Antibody substitutions against a MaoC family dehydratase

The target was a MaoC family dehydratase from Alphaproteobacteria, possibly one domain of it: MPAVDRAYVGHRFRPVAAVVEPRRLHAFFKAIGETNPAVIDPDESGLVAIPPTYLFCLEMLDADNPFGFVEEIGIGIGDILHADQSFTYHRPVHVGDRLTFQARVSDIFDKKNGQLTFVIQHVAVTDQNGRLAAEIRRTFVIKQEAPLQ

The starting antibody Fv, numbered sequentially along each chain (H: marks heavy, L: light, and unprefixed residues are the target's): VH: QVQLLESGGKLVKPGGSLRLSCAASGFTFRDYMMIWIRQAPGKGLEWISYINRFPKYKIYADSLMGRFTISRDNAKNSLYLQMNSLRTEDTAVYYCARLVNEPGDDPSDKLYIDHWGQGTLVTVSS VL: DIVMTQSPLSLPVTPGEPASISCRSSQSLQDFDGVNFLEWYLQKPGQSPQLLIYLASNRASGVPDRFSGSGSGTDFTLKISRVEAEDAGVYYCMQYFLLPDTFGGGTKVEIK

The two are predicted to dock like this:
Amino acid sequence: MPAVDRAYVGHRFRPVAAVVEPRRLHAFFKAIGETNPAVIDPDESGLVAIPPTYLFCLEMLDADNPFGFVEEIGIGIGDILHADQSFTYHRPVHVGDRLTFQARVSDIFDKKNGQLTFVIQHVAVTDQNGRLAAEIRRTFVIKQEAPLQ
Amino acid sequence: QVQLLESGGKLVKPGGSLRLSCAASGFTFRDYMMIWIRQAPGKGLEWISYINRFPKYKIYADSLMGRFTISRDNAKNSLYLQMNSLRTEDTAVYYCARLVNEPGDDPSDKLYIDHWGQGTLVTVSS
Amino acid sequence: DIVMTQSPLSLPVTPGEPASISCRSSQSLQDFDGVNFLEWYLQKPGQSPQLLIYLASNRASGVPDRFSGSGSGTDFTLKISRVEAEDAGVYYCMQYFLLPDTFGGGTKVEIK
């Protein structure tokens, strides 16, 4: 079987929910070395700057199975050569917001005469009112073995 | 010729259980994601559940409160919906449907419903 | 849930005349690549729904070119350039940008 099957395009992953909790966010700022009170303290409305990588941490911390992606579409973790993320923001996020992450495989294509397979994941991030707050593009580059002879 | 044929719809009392079947033919069933959709009398369509090619990967409409279970048997080319704790508002025609992807040059791929079964009527009434 | 609102609810049409059906969503169906996750279906009397348009504007295989879809974001339109007798039925839009997938309430097209 090929490592990644194009029939997985459109595959929908089980939604993951997480809450923007003050303690988790503060711990994240410490982990990345951010100490500036103007950044880490909420403003009068409770708004705190939510770093892009914190959205990813929230998704992974509260996932029922953080490795479910590889099991569901047949990707071995050891076959992933590269991973990349980009973020698009639509609405601000506040401490206390409950975010839901809805992922799908949006594309699968080959490069280098089938030696590399690219898997594109689209993640919609919605708040507790169902409103789109952010979108995440994840790109995985998967090594394929040479075809059998 | 792609064919999807639902069966098992009947009259059931509230609180009862019922299992629907969908027999697939004319295509390689194991290669396709499948869904259940329902249509209450005089109302629109309502999505129920997806199941991918790997039968353990399932997604449900949360509004059904965990009462329904989708499953498939790829060896028998069959899709199933187990319905428990049935209520009068579950009265509907239940359709199985096939999802396809459309590979192309666009930056994203497409998933859509290309074939529907004829439907099977479930009536929940005292 | 994304609410899908169709108008009109009923559309009587004379054969050979154009028809236009509107579908609005409670939030954008467009992803960061500009792809709109909106489909159109026709359900003829006594039949299951059949796909007409996917991704807002692409005709499904075998669908006559008198059918066209347009729109983006929250506002979408299905047009029939010249209605034929076999076009009678209920037309539904559906979004599949966010779970759960949701349908519009339907537009009944009647041939006079």
């Amino acid at each position: 079987m090929p490592a990644v099957d194009r029939a997985y395009v459109g595959h929908r992953f089980r939604p993951v929910a997480a809450v923007v909790e003050p303690r988790r966010l503060h711990a994240f700022f410490k982990a990345i070395g951010e100490t500036n009170p103007a950044v880490i303290d909420p403003d009068e409305s409770g708004l705190v700057a939510i770093p892009p990588t914190y959205l990813f941490c929230l998704e992974m911390l509260d996932a029922d199975n953080p490795f479910g992606f590889v099991e569901e579409i047949g990707i071995g973790i050891g076959d992933i050569l590269h991973a990349d993320q980009s973020f698009t923001y639509h609405r601000p996020v506040h401490v206390g917001d409950r975010l839901t992450f809805q992922a799908r495989v949006s594309d699968i294509f080959d490069k280098k005469n089938g030696q590399l397979t690219f898997v594109i994941q689209h993640v919609a991030v919605t708040d507790q009112n169902g409103r789109l707050a952010a979108e995440i593009r994840r790109t995985f580059v998967i090594k394929q073995e040479a075809p059998l002879q | 010729q792609v064919q999807l044929l639902e069966s098992g719809g009947k009259l059931v009392k509230p609180g009862g259980s019922l299992r629907l079947s969908c027999a697939a033919s004319g295509f390689t069933f194991r290669d396709y994601m499948m869904i259940w959709i329902r249509q209450a009398p005089g109302k629109g369509l309502e999505w129920i559940s997806y199941i991918n090619r790997f039968p353990k990967y399932k997604i449900y409409a949360d509004s059904l409160m965990g009462r329904f279970t989708i499953s498939r048997d790829n060896a028998k080319n069959s899709l199933y919906l187990q319905m428990n704790s049935l209520r009068t508002e579950d009265t509907a025609v239940y359709y199985c449907a096939r999802l396809v992807n459309e590979p192309g040059d666009d930056p994203s791929d497409k998933l859509y419903i290309d074939h529907w079964g004829q439907g099977t009527l479930v009536t929940v009434s005292s | 849930d994304i609410v899908m609102t169709q108008s009109p609810l009923s559309l009587p049409v004379t054969p050979g005349e154009p028809a236009s059906i509107s579908c609005r969503s409670s939030q954008s169906l467009q992803d960061f690549d500009g792809v709109n996750f909106l489909e159109w279906y026709l359900q003829k009397p006594g039949q299951s729904p059949q796909l007409l348009i996917y991704l807002a504007s692409n005709r499904a295989s075998g669908v006559p070119d008198r059918f066209s879809g347009s729109g983006s974001g929250t506002d979408f339109t299905l047009k029939i350039s010249r209605v034929e007798a076999e076009d009678a039925g209920v037309y539904y839009c559906m979004q599949y940008f966010l779970l759960p997938d949701t349908f519009g309430g339907g537009t009944k097209v009647e041939i006079k």

All structures were modeled rather than measured, so every effect on binding is a prediction.

1. We begin with L:phenylalanine 32 to tryptophan and L:leucine 98 to tyrosine. L:Phe32 had nestled against His122, Glu135, Ile136 and Arg137, and L:Leu98 against Thr126. The substitutions severely compromised predicted affinity. No reliable pose emerged; either larger ring may have crowded its site.

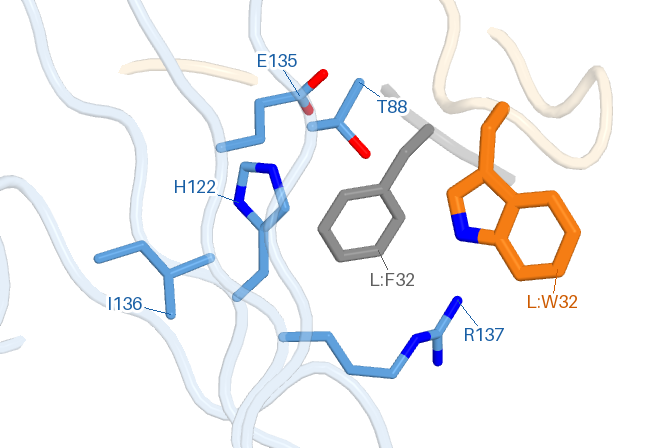
L:Phe32 to tryptophan, overlaid on the earlier pose near His122, Glu135 and Arg137, with the old side chain gray, the new orange and the target blue. Throughout, dashed lines are the polar contacts of just the one model drawn; some don't hold up in repeat predictions, and the text doesn't count them.

2. Next came H:tyrosine 57 to glutamine and H:aspartate 109 to serine. The tyrosine had rested on Glu72, while the aspartate grazed Val9. There was reason to expect stronger binding, and both were carried forward. H:Gln57 brushed Arg12, Phe13, Arg14 and Glu72, and H:Ser109 Val9 and Ser106, while H:Asn52 lost its hydrogen bond to His11. These contacts did not explain the gain.

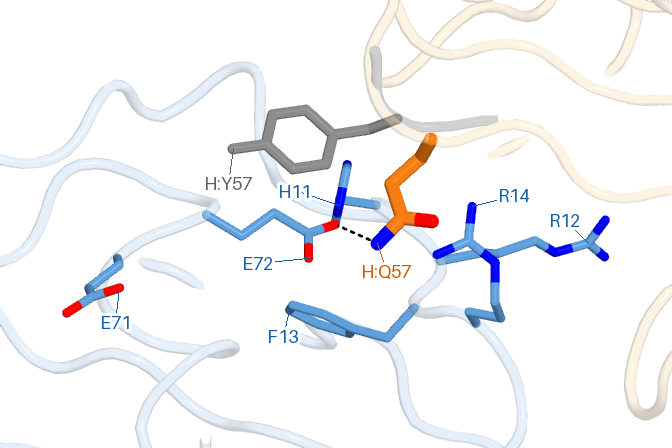
H:Tyr57 to glutamine, near Arg12, Arg14 and Glu72.

3. This variant combined H:asparagine 52 to histidine, H:proline 103 to aspartate, H:proline 107 to tyrosine and H:serine 109 to aspartate. H:Asn52 had touched His11 and H:Pro103 Arg6; the others grazed Ser106. In silico, affinity was on par with the best design so far. H:His52 hydrogen-bonded to Arg12's backbone and H:Asp109 paired with Arg104, but position 103 lost contact, so gains and losses perhaps canceled.

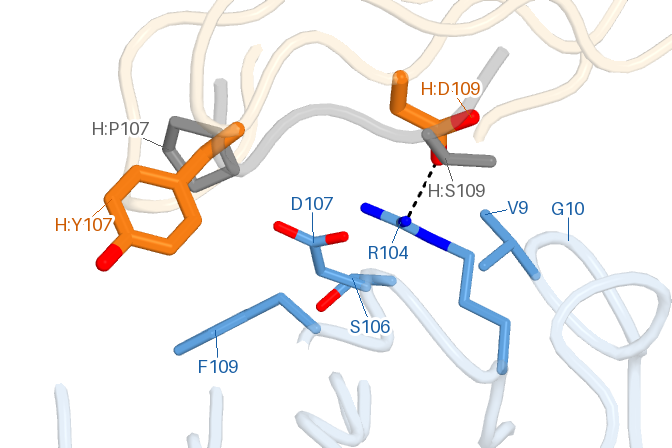
H:Ser109 to aspartate and H:Pro107 to tyrosine, near Arg104, Ser106 and Asp107.

4. Now consider L:aspartate 33 to serine with L:aspartate 101 to glutamine. These acids had formed salt bridges with Arg137 and Arg12, respectively. The pair sharply reduced predicted affinity, leaving no dependable pose. Neutral side chains cannot offset an arginine's charge, a plausible cost at either site.

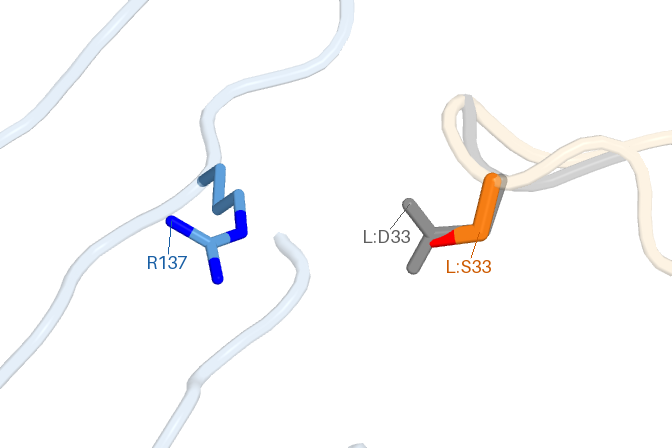
L:Asp33 to serine, beside Arg137.

5. We then had L:phenylalanine 32 to leucine and L:tyrosine 96 to phenylalanine. The former had lain on the patch around Glu135; the latter's backbone had hydrogen-bonded to Arg12. Binding was expected to be neither stronger nor weaker. L:Leu32 still met His122, Glu135 and Arg137, and L:Phe96 leaned on Arg12, suggesting that position 32 did not need a ring.

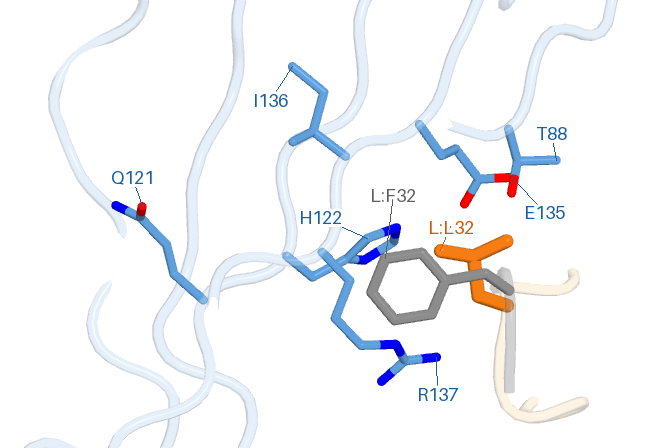
L:Phe32 to leucine, near His122, Glu135 and Arg137.

6. L:phenylalanine 32 to serine came with L:leucine 98 to valine, again altering the contacts around Glu135 and Thr126. Computed affinity fell far below the best design so far. The model found no convincing pose. Both replacements were smaller, and either may have left nonpolar surface uncovered.

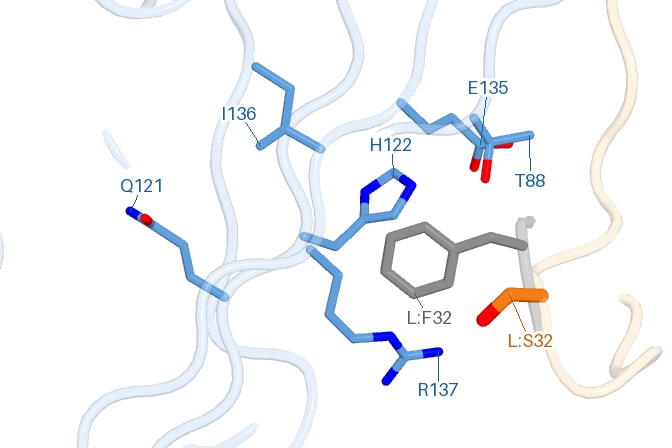
L:Phe32 to serine, overlaid on the earlier pose near His122, Glu135 and Arg137.

7. In light CDR3 came L:phenylalanine 97 to histidine and L:aspartate 101 to glutamate. The ring had contacted His122 and Leu132, and the acid Arg12. These substitutions badly compromised predicted affinity, and the pose became uncertain. Histidine may have been too polar beside Leu132, or glutamate too long despite keeping the charge.

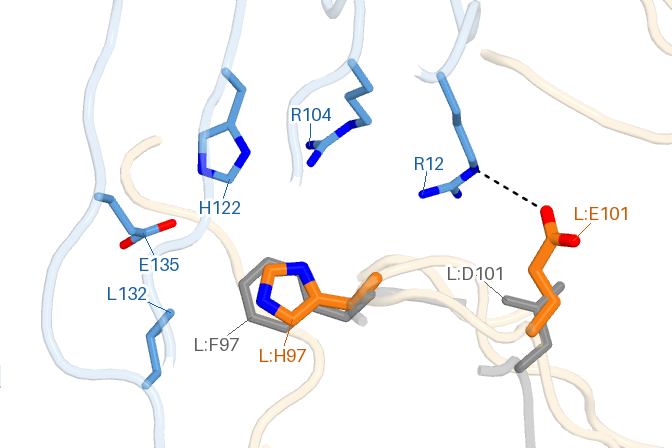
L:Phe97 to histidine and L:Asp101 to glutamate, near Arg12, His122 and Leu132.

8. H:arginine 53 to lysine accompanied L:phenylalanine 32 to leucine. The arginine had bridged to Asp5, and the phenylalanine had covered the Glu135 patch. There was reason to expect little change in binding. H:Lys53 only skimmed Asp5 and Ala7, while L:Leu32 met Thr88, Glu135 and Arg137. The Asp5 bridge seemed dispensable, or a new L:Asp33 hydrogen bond to His122 compensated.

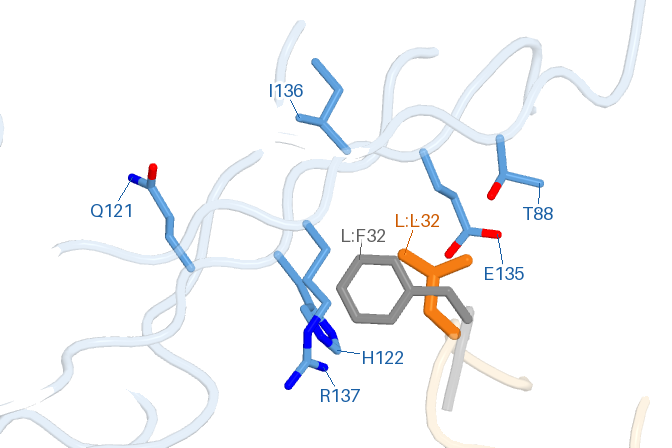
L:Phe32 to leucine, near Thr88, Glu135 and Arg137.

9. Next were H:proline 107 to phenylalanine and L:aspartate 33 to tyrosine. The proline had grazed Ser106 and Asp107; the aspartate had paired with Arg137. In silico, affinity declined steeply, with no trustworthy pose. Since variant 3 had tolerated a ring at H:107, the lost charge was the likelier cause.

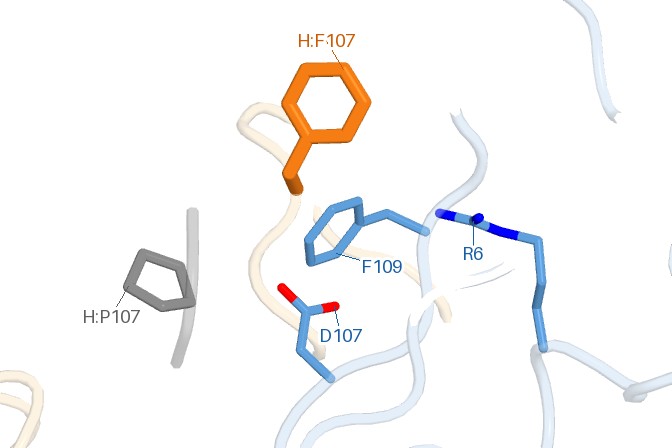
H:Pro107 to phenylalanine, overlaid on the earlier pose near Arg6, Asp107 and Phe109.

10. H:phenylalanine 54 to asparagine was joined by H:glycine 104 to serine. The phenylalanine had lain against Tyr8, and the glycine had no lasting contact. The pair boosted predicted affinity and was kept. H:Asn54 held no stable contact and H:Ser104 just reached Arg6, but H:Tyr50 gained a hydrogen bond to Arg12, and H:Asn52 to His11 and Arg12's backbone. Heavy CDR2 may have settled more favorably.

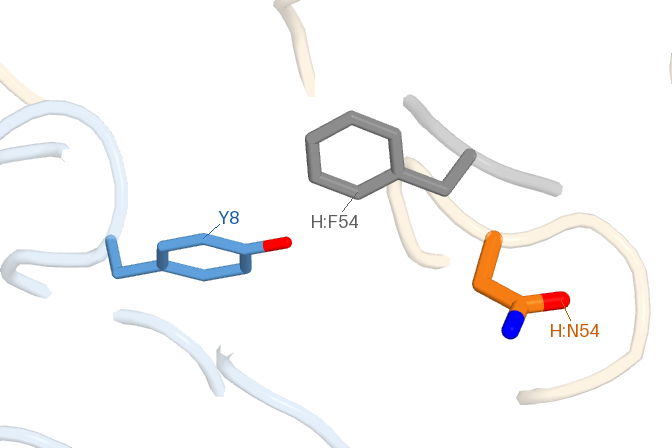
H:Phe54 to asparagine, beside Tyr8.

11. Then came H:asparagine 52 to serine, H:leucine 99 to glutamine, L:phenylalanine 32 to methionine and L:tyrosine 96 to aspartate. H:Asn52 had bonded to His11 and Arg12, H:Leu99 had no steady partner, L:Phe32 had covered the Glu135 patch, and L:Tyr96's backbone had bonded to Arg104. Binding was expected to be stronger, and all four were carried forward. H:Ser52 merely brushed His11, but H:Gln99 hydrogen-bonded to Gly10's backbone, L:Met32 kept its patch and added Thr88, and L:Asp96's backbone bonded to Arg12. Glutamine's amide and methionine's flexibility may have helped, though neither was tested alone.

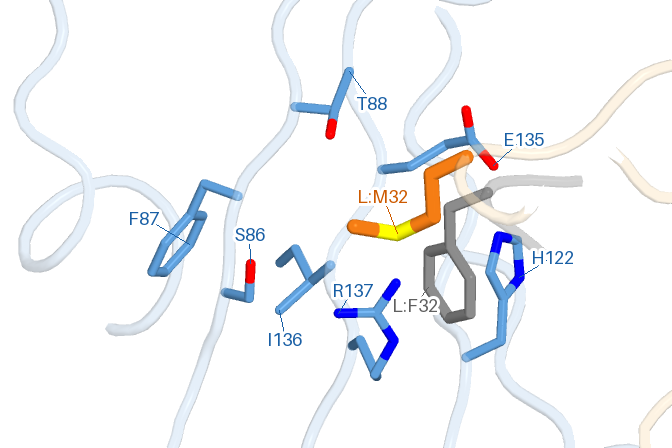
L:Phe32 to methionine, near Thr88, His122, Glu135 and Arg137.

12. This variant carried H:methionine 33 to serine, H:glutamate 102 to glutamine, L:phenylalanine 97 to tyrosine and L:leucine 98 to histidine. The methionine had touched Tyr8 and His11, the glutamate nothing consistently, the phenylalanine Leu132 and the leucine Thr126. Modeled affinity dropped far below the best design so far. No credible pose remained, possibly because hydrophobic packing residues had become more polar.

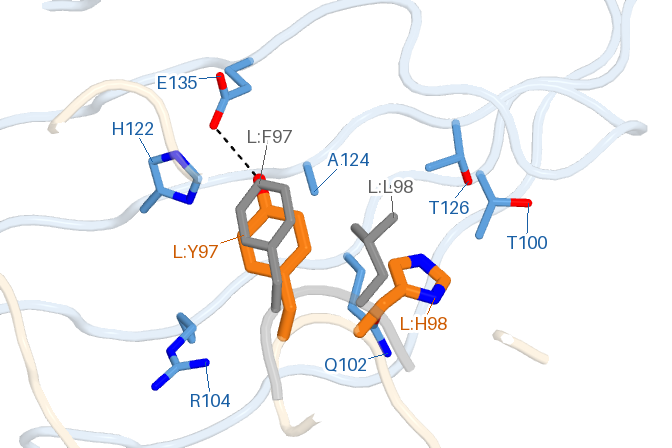
L:Leu98 to histidine and L:Phe97 to tyrosine, near His122, Ala124 and Thr126.

13. We turn to H:asparagine 54 to leucine and L:glutamine 30 to arginine. By now H:Asn54 hydrogen-bonded to Tyr8 and Glu72's backbone, while L:Gln30 had no regular partner. The substitutions spared predicted affinity. H:Leu54 only grazed those residues and L:Arg30 stayed unengaged, so the hydrogen bonds apparently added little.

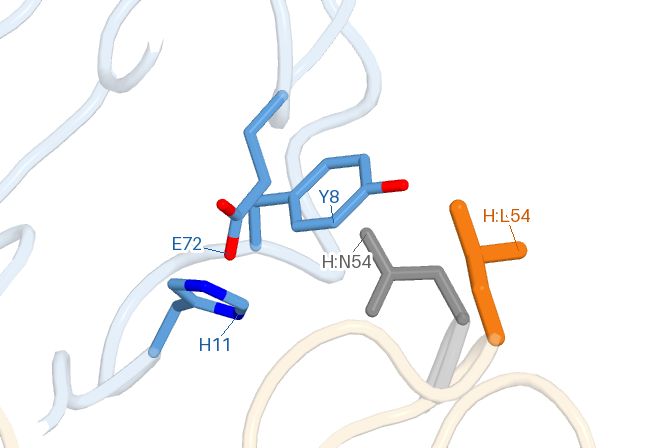
H:Asn54 to leucine, near Tyr8, His11 and Glu72.

14. L:aspartate 31 to asparagine came with L:leucine 99 to tyrosine. The aspartate had paired with Arg104 while sitting near like-charged Glu135; the leucine had touched Arg12 and Pro15, its backbone bonding to Gln102. There was reason to expect similar binding. L:Tyr99 preserved those contacts, and L:Asn31 shed both an attraction and a repulsion, perhaps an even trade.

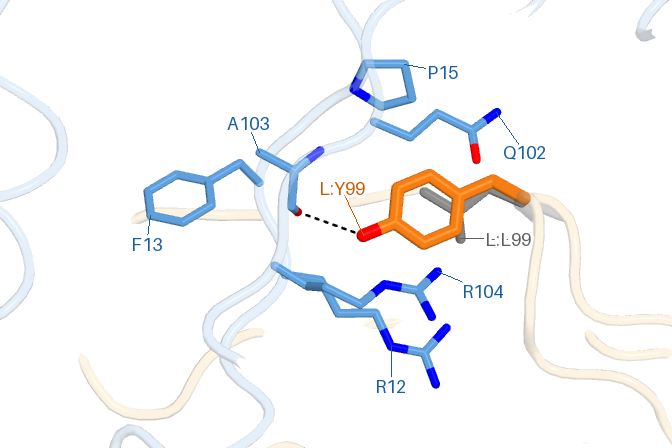
L:Leu99 to tyrosine, near Arg12, Pro15 and Gln102.

15. Next were L:phenylalanine 97 to isoleucine and L:leucine 98 to histidine, at the contacts with Leu132 and Thr126. In silico, affinity declined sharply. L:Ile97 only skimmed Arg104, and L:His98 Ala124 and Leu132. With both original contacts gone, shape seemed to matter here as well as hydrophobicity.

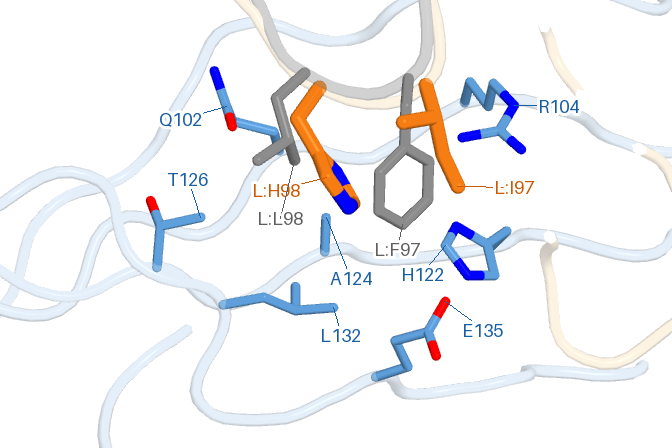
L:Leu98 to histidine and L:Phe97 to isoleucine, near Arg104, Thr126 and Leu132.

16. Here we had H:isoleucine 59 to aspartate, H:glutamine 99 to threonine, L:glutamine 30 to tyrosine and L:aspartate 33 to glutamate. H:Ile59 had rested on Arg12 and Arg14, H:Gln99 had bonded to Gly10, L:Gln30 had been free, and L:Asp33 had paired with Arg137. The combination greatly weakened predicted affinity. L:Glu33 kept the salt bridge, but H:Asp59 shifted to Pro15, H:Thr99 lost Gly10, and neighboring contacts with Tyr8 vanished. The heavy chain's grip may have loosened.

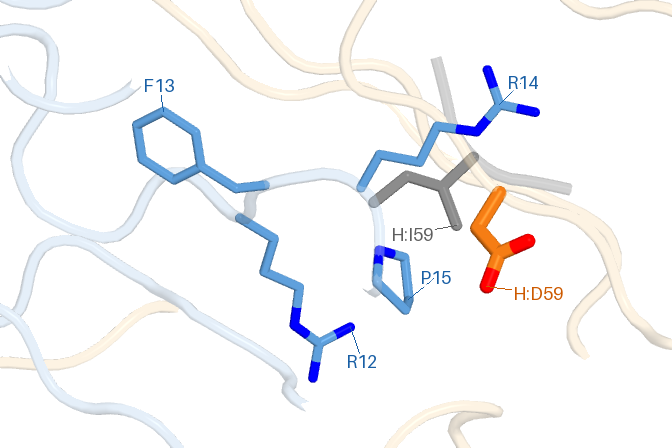
H:Ile59 to aspartate, near Arg12, Arg14 and Pro15.

17. This variant combined H:lysine 56 to phenylalanine, L:phenylalanine 97 to tyrosine, L:leucine 99 to tyrosine and L:aspartate 101 to valine. The lysine had contacted Arg14 and Glu72, the phenylalanine Leu132, the leucine Arg12, Pro15 and Gln102, and the aspartate Arg12. Binding was expected to be weaker. L:Tyr97 traded Leu132 for hydrogen bonds to Glu135 and, through its backbone, Arg12, while L:Tyr99 lost Pro15. H:Phe56 and L:Val101 lost steady contact, and removing their charges plausibly contributed.

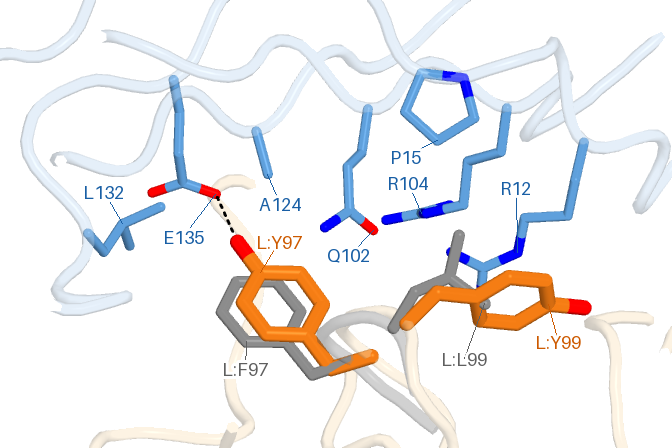
L:Phe97 to tyrosine and L:Leu99 to tyrosine, near Arg12, Gln102 and Glu135.

The best design overall was variant 11, which included the substitutions from variants 2 and 10 and was predicted to bind far better than the start: VH: QVQLLESGGKLVKPGGSLRLSCAASGFTFRDYMMIWIRQAPGKGLEWISYISRNPKQKIYADSLMGRFTISRDNAKNSLYLQMNSLRTEDTAVYYCARQVNEPSDDPSSKLYIDHWGQGTLVTVSS VL: DIVMTQSPLSLPVTPGEPASISCRSSQSLQDMDGVNFLEWYLQKPGQSPQLLIYLASNRASGVPDRFSGSGSGTDFTLKISRVEAEDAGVYYCMQDFLLPDTFGGGTKVEIK

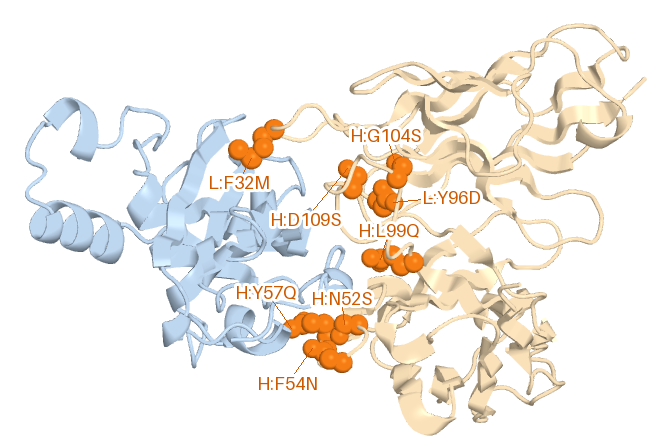
The final complex, with the target pale blue, the binder pale orange and side chains differing from the start as orange spheres.

So what did this target want? Substitutions always came in groups, so individual roles remained inferences. The predictions favored short acids at L:33 and L:101, facing Arg137 and Arg12, with L:Phe97 on Leu132 and L:Leu98 on Thr126. Every variant altering any of these fared worse. At L:32 they favored a medium-sized hydrophobic side chain, with methionine, leucine and phenylalanine all accommodated.

On the heavy chain, the predictions favored glutamines at H:57 and H:99, reaching the target's backbone at Arg14 and Gly10, and hydrophobic H:Met33 and H:Ile59 along the stretch from Tyr8 to Arg14. H:52, H:53, H:54 and L:99 tolerated change. The moves to avoid were neutralizing or lengthening the two key acids, reshaping the L:97–98 pair, and putting tryptophan or serine at L:32, although those last two were only tried alongside a change at L:98.